Designing a minibinder against a NinX family phage protein

A methionine projects from a helix at the heart of this site, offering a binder a flexible, greasy side chain to gather around. The target is a NinX family phage protein from Paraburkholderia bannensis, and its partner is a 75-residue minibinder. All the structures and binding effects here are computed, not measured.

Target sequence: MKVSELVGGDLDYWVARARRIAVTLENGVAHIERVRMGVLDGDPIHAFVGRGPYRPSTDWMDGGPLLEEFDVDVTRVYRGEGWGGFFNSIPYECGDPDATGPTPLIAVCRAVVMSVFGEEVPA

Starting binder: SKNEEELKTKANEAATLVNNEVENAPYASEKQKQELIELLDSLIEGAERLGEKGIDPEFVEDQIAFLEELKAKLQ

Modelled complex:
């Protein structure tokens, strides 16, 4: 599948793969090992290590750290989708973005995946 | 005992993972920070329960101090 077509849970899954962390795709949502509150009848019962949602393409807490981890710059672009991600060059140099997306996080996530896997993710 | 070592290993694993979450807190919303504080409080309670069982008091003290330090970063 082309990286430029990845969205939602598929994109989140491949970001986790690019980060080399264990991930599963469950009902269209990427899951990784993290600390979570257990819940019974709406009440927290205890913190535990388990599988929890990972949403870097839509949640800044999950996606924002990628900027530093992968040295990705993000800015508005005049071509393609509205935001560009850069890992090979900086935006000031007027180069084409390495990846684009309709939001900053999607552009960043696609750039991250592309930096590791190229323009297509493995089968 | 093996059981004690397993409990300490699980506590260290949880502490490592929550530390990673706290390091990402500059990107977190106010609600997400509060959720992290609740996780940290629960982990501190867990460490206190280990101490009540007489498990390695130095380890328990270090775990609680570390978790409290993480809470302080969320201010």
């Amino acid at each position: 599948m082309k990286v430029s077509e990845l969205v939602g849970g598929d994109l989140d899954y491949w970001v986790a793969r690019a980060r080399r962390i264990a991930v599963t795709l469950e009902n269209g949502v990427a899951h990784i090992e993290r600390v979570r509150m257990g819940v019974l009848d709406g009440d927290p019962i205890h913190a535990f290590v388990g599988r929890g949602p990972y949403r870097p393409s839509t949640d800044w807490m999950d996606g924002g750290p990628l900027l530093e981890e992968f040295d990705v710059d993000v800015t508005r672009v005049y071509r393609g989708e509205g935001w560009g991600g850069f890992f090979n060059s900086i935006p000031y140099e007027c180069g084409d973005p390495d990846a684009t997306g309709p939001t900053p996080l999607i552009a960043v996530c696609r750039a991250v995946v592309m930096s590791v896997f190229g323009e297509e993710v493995p089968a | 005992s093996k059981n004690e070592e397993e409990l300490k290993t699980k506590a260290n694993e949880a502490a490592t993972l929550v530390n990673n979450e706290v390091e990402n807190a500059p990107y977190a919303s106010e609600k997400q920070k509060q959720e992290l504080i609740e996780l940290l409080d629960s982990l501190i309670e867990g460490a206190e329960r280990l101490g009540e069982k007489g498990i390695d008091p130095e380890f328990v003290e270090d775990q609680i101090a570390f978790l409290e330090e993480l809470k302080a970063k969320l201010q």

That methionine is the target's M61, and binder residues E21, A28, Q32 and L36 surround it. To one side, the end of the binder's first helix meets the target's helical W60, G64 and P65. To the other, the binder's first and second helices lie across target strands carrying R34, V35, R36, M37, A47 and V49. Each trial alters the best design so far, which I call the parent.

The first trial combines Q32→Y and L39→R, and the pair is predicted to hinder binding severely. In the parent's second helix, Q32 hydrogen-bonds to the target's D59 and leans on M61, while L39 rests on the target's V35, R36 and M37. The variant cannot be placed reliably, so there are no new contacts to read. Arginine plausibly puts a charge where hydrocarbon fits, and tyrosine may be unable to reproduce the hydrogen bond.

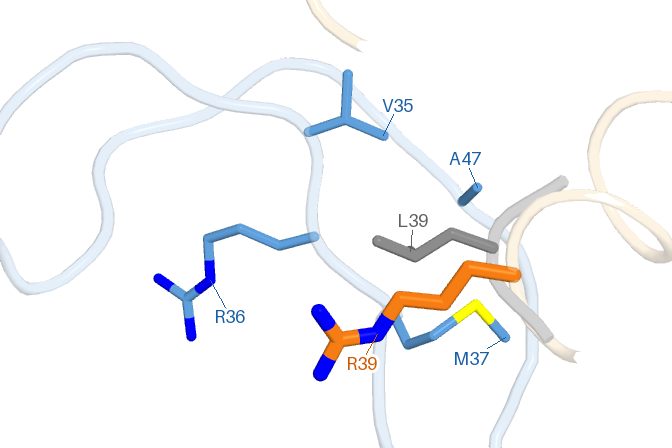
L39→R beside target V35, R36, M37 and A47, with the old side chain gray, the new one orange and target residues blue. Dashes in these pictures mark polar contacts in a single prediction; the text follows the consensus of the predictions, so the two can differ.

Carrying N24→W and L36→M, the binder is expected to bind far worse than the parent, and its position becomes uncertain. Its N24 normally sits against target P65, and its L36 against target M61. An indole may be too much bulk beside the proline, though replacing a branched leucine with a floppier methionine could also contribute.

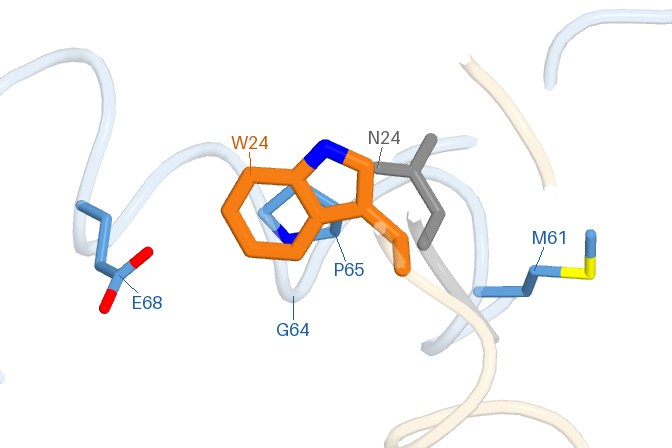
N24→W with target M61, G64, P65 and E68.

With E21→Q and A28→M, the modelled interface is far worse than the parent's. The binder's E21 forms a salt bridge with target R34, and both it and the loop residue A28 touch M61. Glutamine keeps the shape but removes the charge, while methionine needs much more room than alanine. Either could explain why no convincing complex emerges.

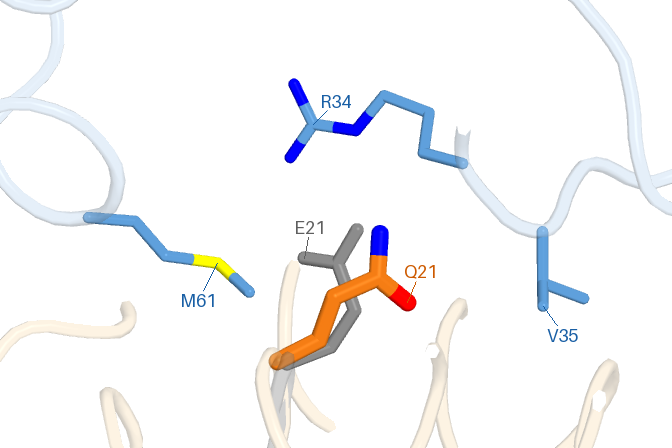
E21→Q with target R34, V35 and M61.

Next, L17→M with E21→F is predicted to weaken binding greatly. These first-helix positions both meet the target's R34, and L17 also covers its V35 and V49. Phenylalanine cannot make the salt bridge, and methionine may fit the strands less snugly, although there is no dependable arrangement in which to check.

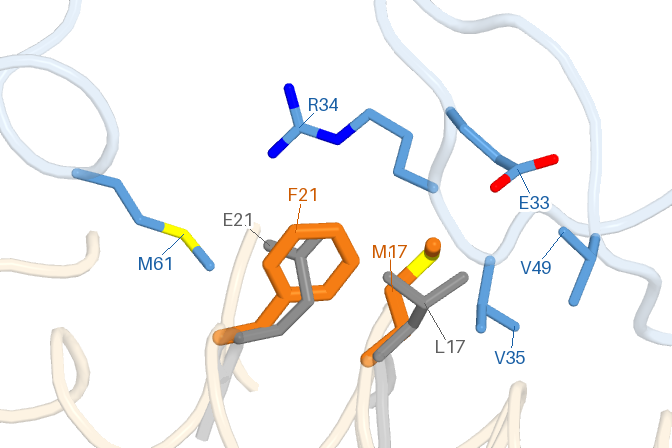
L17→M and E21→F with target E33, R34, V35, V49 and M61.

Carrying Y27→W and R49→K, the binder is predicted to bind better than the parent. Tyrosine at the end of the first helix lies on the target's W60, G64 and P65, where glycine's lack of a side chain lets a flat ring come close. Tryptophan keeps those contacts and reaches L67 too. Binder position 49 has no lasting contact as either arginine or lysine, so the wider ring is the likelier cause, though it is not tested alone. Both substitutions are carried forward.

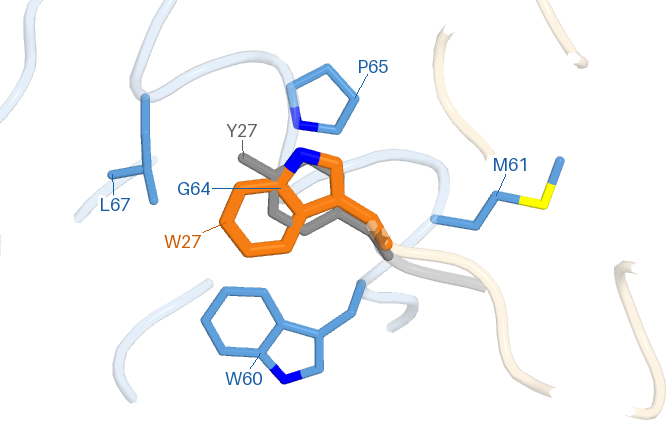
Y27→W with target W60, M61, G64, P65 and L67.

The computed interface for L17→Y with N24→I is far poorer than that of this new parent. The binder's L17 lies against target R34 and V49, and its N24 against P65, but the variant has no well-defined placement. Tyrosine may crowd the strands, and isoleucine, though more hydrophobic than asparagine, branches close to the backbone and may suit the proline poorly.

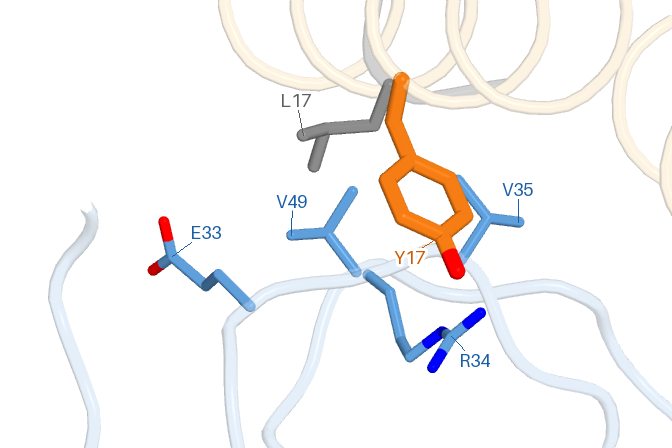
L17→Y with target E33, R34, V35 and V49.

For this binder, V18→N with E21→Q is expected to be a major setback for binding. V18 only grazes the target's V35, and asparagine would bring a polar amide to that nonpolar spot. The bridge to target R34 again loses its acid, and again the binder finds no settled position. Two such results with different companions cast suspicion on the glutamine.

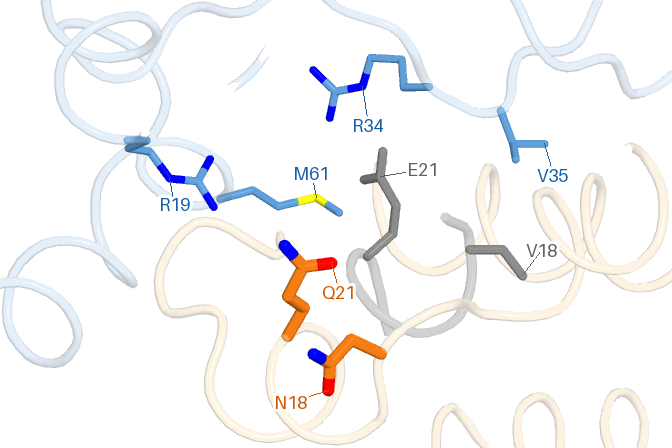
E21→Q and V18→N with target R19, R34, V35 and M61.

With E21→D and S42→F, the binder is predicted to bind better than the parent. Aspartate, one methylene shorter, keeps both the salt bridge to target R34 and the contact with M61. On the second helix, phenylalanine gives up serine's hydrogen bond to the backbone of target A47, but still covers M37 and A47 and adds H46. Elsewhere, binder L17 gains a contact with target E33, and binder E13 no longer sits close to that like charge. Broader packing and less repulsion could both help, and the trial does not separate the substitutions. Both pass into the parent.

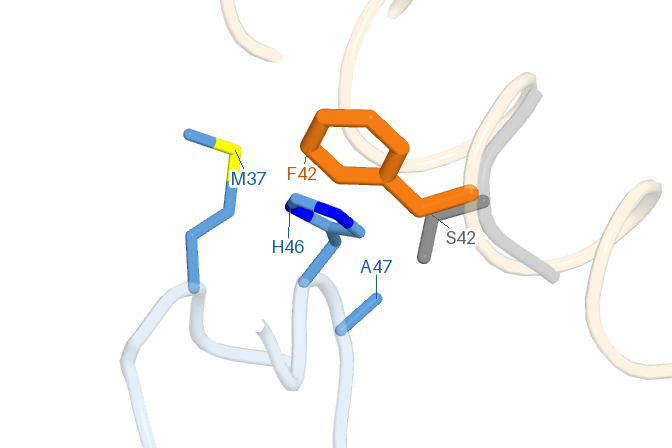
S42→F with target M37, H46 and A47.

The modelled interface for K10→Q with P26→K is about as good as the parent's. Binder position 10 has no persistent contact before or after. P26 has none either, whereas lysine there forms a salt bridge with target E68. Meanwhile, binder E13 is back near target E33. That repulsion may offset the gain, or a peripheral bridge may be worth little in competition with water. Neither substitution is kept.

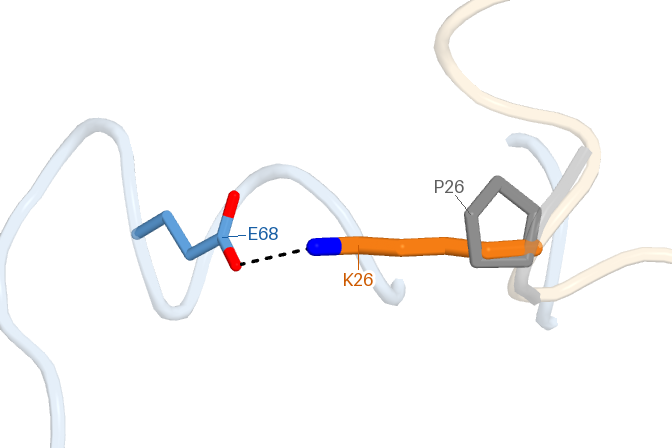
P26→K with target E68.

Together, E13→L and F42→S are predicted to hinder binding badly. E13 just brushes the target's V49, while F42 covers its M37, H46 and A47. Losing the ring is the obvious suspect, but earlier designs dock with serine there and this variant does not do so reliably. Leucine may share the blame, or serine may be less acceptable alongside D21.

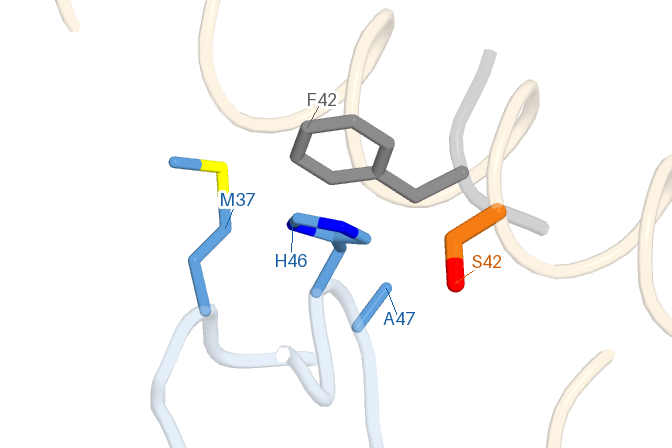
F42→S with target M37, H46 and A47.

Carrying L39→I and F42→S, the binder is expected to bind much more weakly than the parent, with no clear docking position. These residues lie a helical turn apart and both contact the target's M37. Shifting the branch of one side chain while removing the ring of the other probably loosens the same hydrophobic patch from two sides.

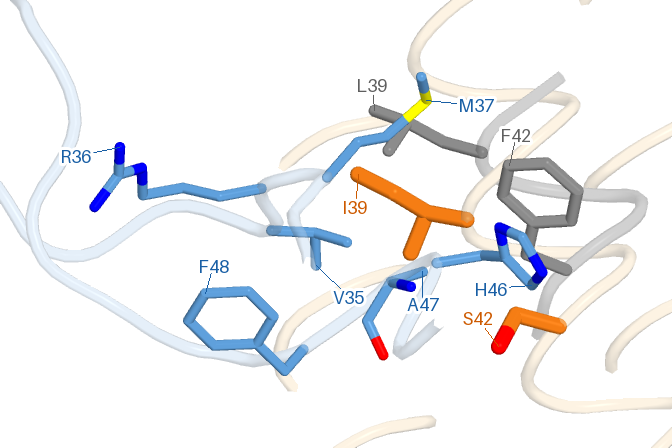
L39→I and F42→S with target V35, R36, M37, H46 and A47.

For L17→I with D21→N, the computed interface falls far below the parent's. L17 fits against the target's E33, R34 and V49, and D21 pairs with that same arginine. Both substitutions roughly preserve size, yet the complex becomes uncertain. Asparagine removes the charge just as glutamine does, which suggests that the acid matters more than its reach, though isoleucine's different branching may also cost something.

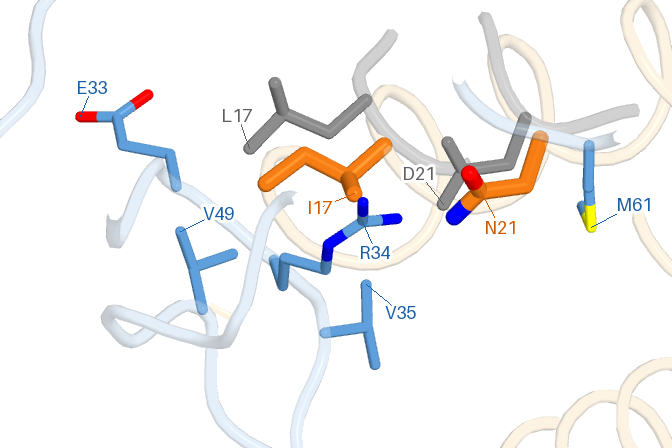
L17→I and D21→N with target E33, R34, V35, V49 and M61.

The pairing of N24→I and E35→V is predicted to impair binding heavily. In the parent, N24 meets target P65 and E35 makes only glancing contact with target M37. The variant yields no trustworthy contacts. Both new residues are β-branched, which helices tend to accommodate less readily, so the trouble could lie in the binder's own shape as well as its fit.

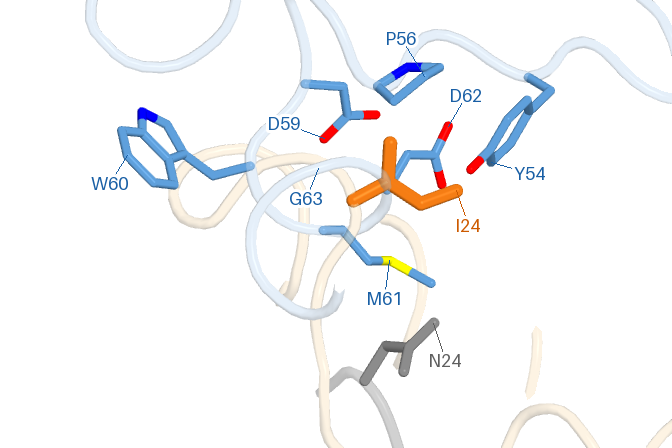
N24→I with target Y54, P56, D59, W60 and M61.

Bearing L39→M and L43→W, the binder is predicted to bind far worse than the parent. Here the complex can still be read. Methionine keeps the target's V35 and M37 but loses R36, and tryptophan keeps A47 but loses V35. The binder's neighbouring F42 also comes away from target H46. Larger side chains thus reach less of the target, perhaps because they stop the second helix from seating closely on the strands.

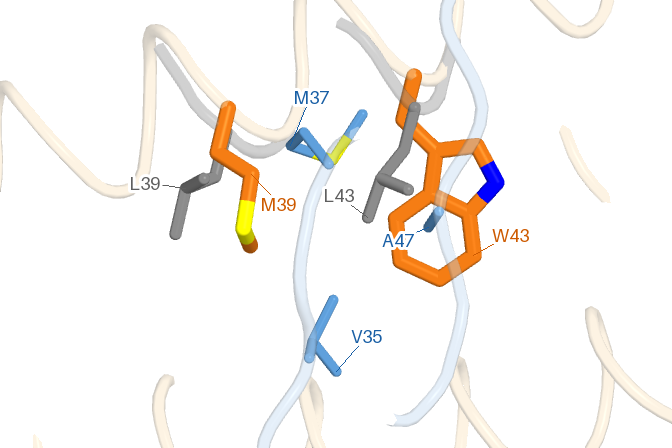
L39→M and L43→W with target V35, M37 and A47.

The modelled interface with L17→F and F42→Q is much worse than the parent's, and the binder's placement is unresolved. A rigid ring replaces the leucine beside target E33, R34 and V49, while a polar amide replaces the ring over M37, H46 and A47. I suspect crowding at the first spot and lost nonpolar cover at the second.

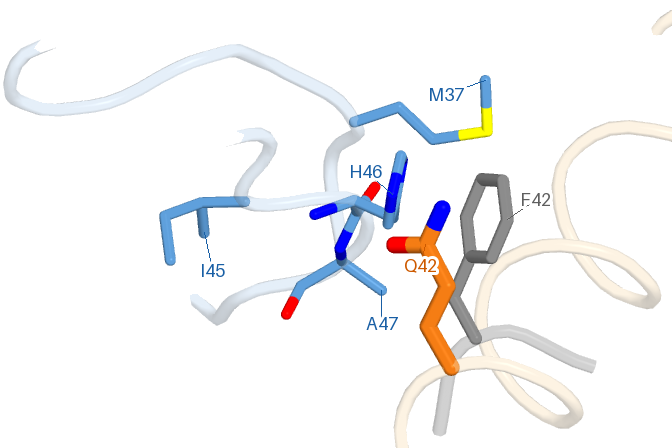
F42→Q with target M37, I45, H46 and A47.

For this binder, D21→W with L39→D is expected to damage binding severely. It removes the acid facing the target's R34 and adds one against V35, R36 and M37, leaving no credible bound arrangement. R36 might look like a partner for aspartate, but its neighbours are hydrophobic, and stripping water from a carboxylate there is probably expensive.

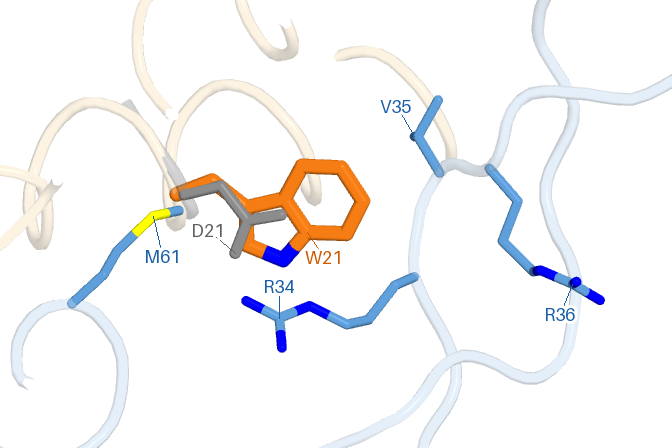
D21→W with target R34, V35, R36 and M61.

Carrying A28→R and E35→T, the binder is predicted to bind far less well than the parent. The small A28 tucks against target M61 from the loop, while E35 only skims M37. No reliable complex shows what changes, but arginine, like methionine earlier, may be too long for the alanine's space. Threonine could also weaken the second helix.

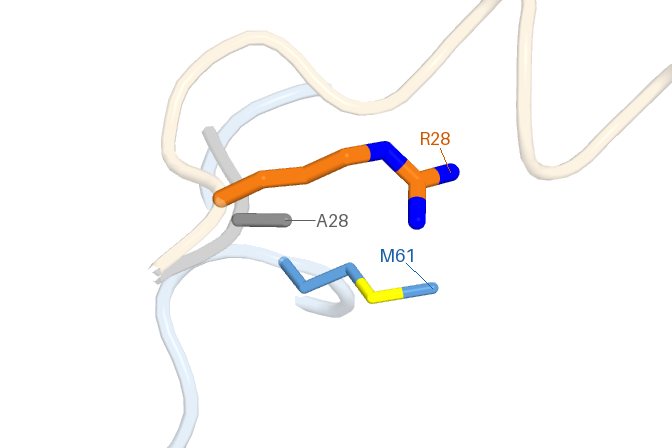
A28→R with target M61.

With N24→W and F42→L, the computed interface is greatly inferior to the parent's. Tryptophan again replaces the compact residue beside target P65, and again the binder cannot be positioned with confidence. Leucine stays hydrophobic but lacks the flat face that phenylalanine offers target M37, H46 and A47. Given its companion, this trial says little about whether leucine alone would serve.

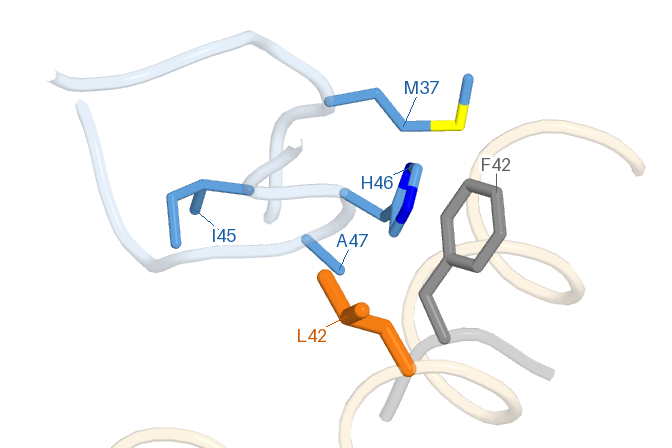
F42→L with target M37, I45, H46 and A47.

The combination of A14→F and E45→P is predicted to hinder binding sharply. A14 lies at the fringe of the target's V35 and V49, where a phenyl ring may not fit. E45 has no sustained target contact, but proline removes a backbone hydrogen-bond donor and could distort the helix just beyond the binder's F42 and L43. Without a dependable structure, both explanations remain inferences.

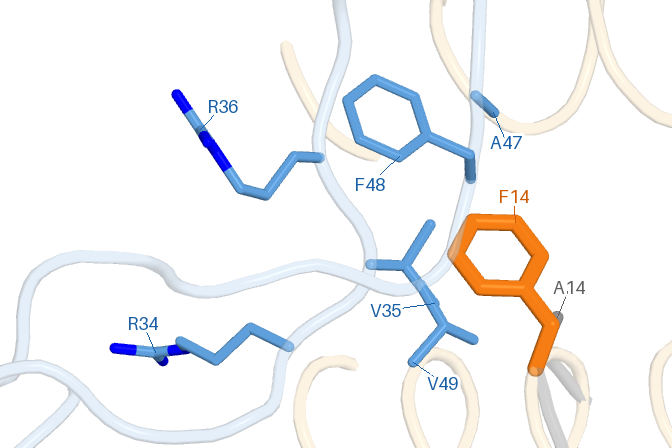
A14→F with target R34, V35, R36, A47, F48 and V49.

The best design overall carries E21→D, Y27→W, S42→F and R49→K. It is predicted to bind far better than the starting binder, and its interface is modelled with confidence.

Final binder: SKNEEELKTKANEAATLVNNDVENAPWASEKQKQELIELLDFLIEGAEKLGEKGIDPEFVEDQIAFLEELKAKLQ

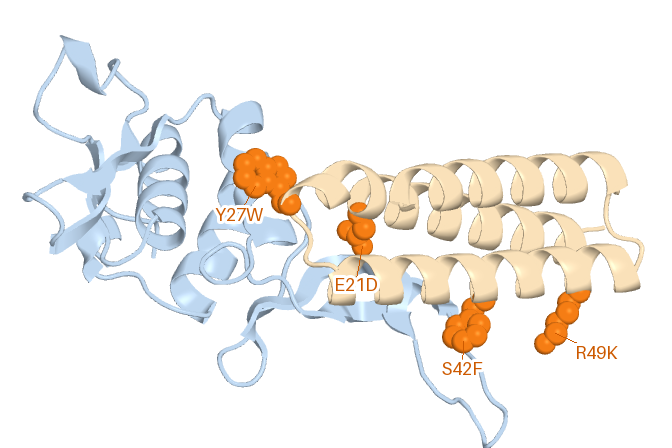
The whole final complex, with the target pale blue, the binder pale orange and side chains that differ from the start as orange spheres.

The predictions favor a binder with a broad aromatic side chain on each flank of the site: tryptophan at 27 over the target's W60, G64, P65 and L67, and phenylalanine at 42 over its M37, H46 and A47. Between them they favor an acid at 21 to pair with target R34. Glutamate and aspartate both make that bridge, and every variant lacking the acid is predicted to bind much worse.

Around the target's M61, the favored binder keeps a small A28, a leucine at 36 and Q32 with its hydrogen bond to target D59, while a compact N24 meets target P65. Against the strands it keeps leucines at 17, 39 and 43, supported by V18 on target V35 and E38 on target M37.

Because the substitutions come in pairs, these preferences are patterns rather than isolated effects. They argue against neutralizing position 21, putting a charge at 39, reshaping the interface leucines, adding bulk at 14, 24 or 28, or placing proline within the second helix. An extra salt bridge at the rim brings no evident gain. What the predictions favor is wider aromatic coverage on the flanks, with the close fit and the charge pair between them preserved.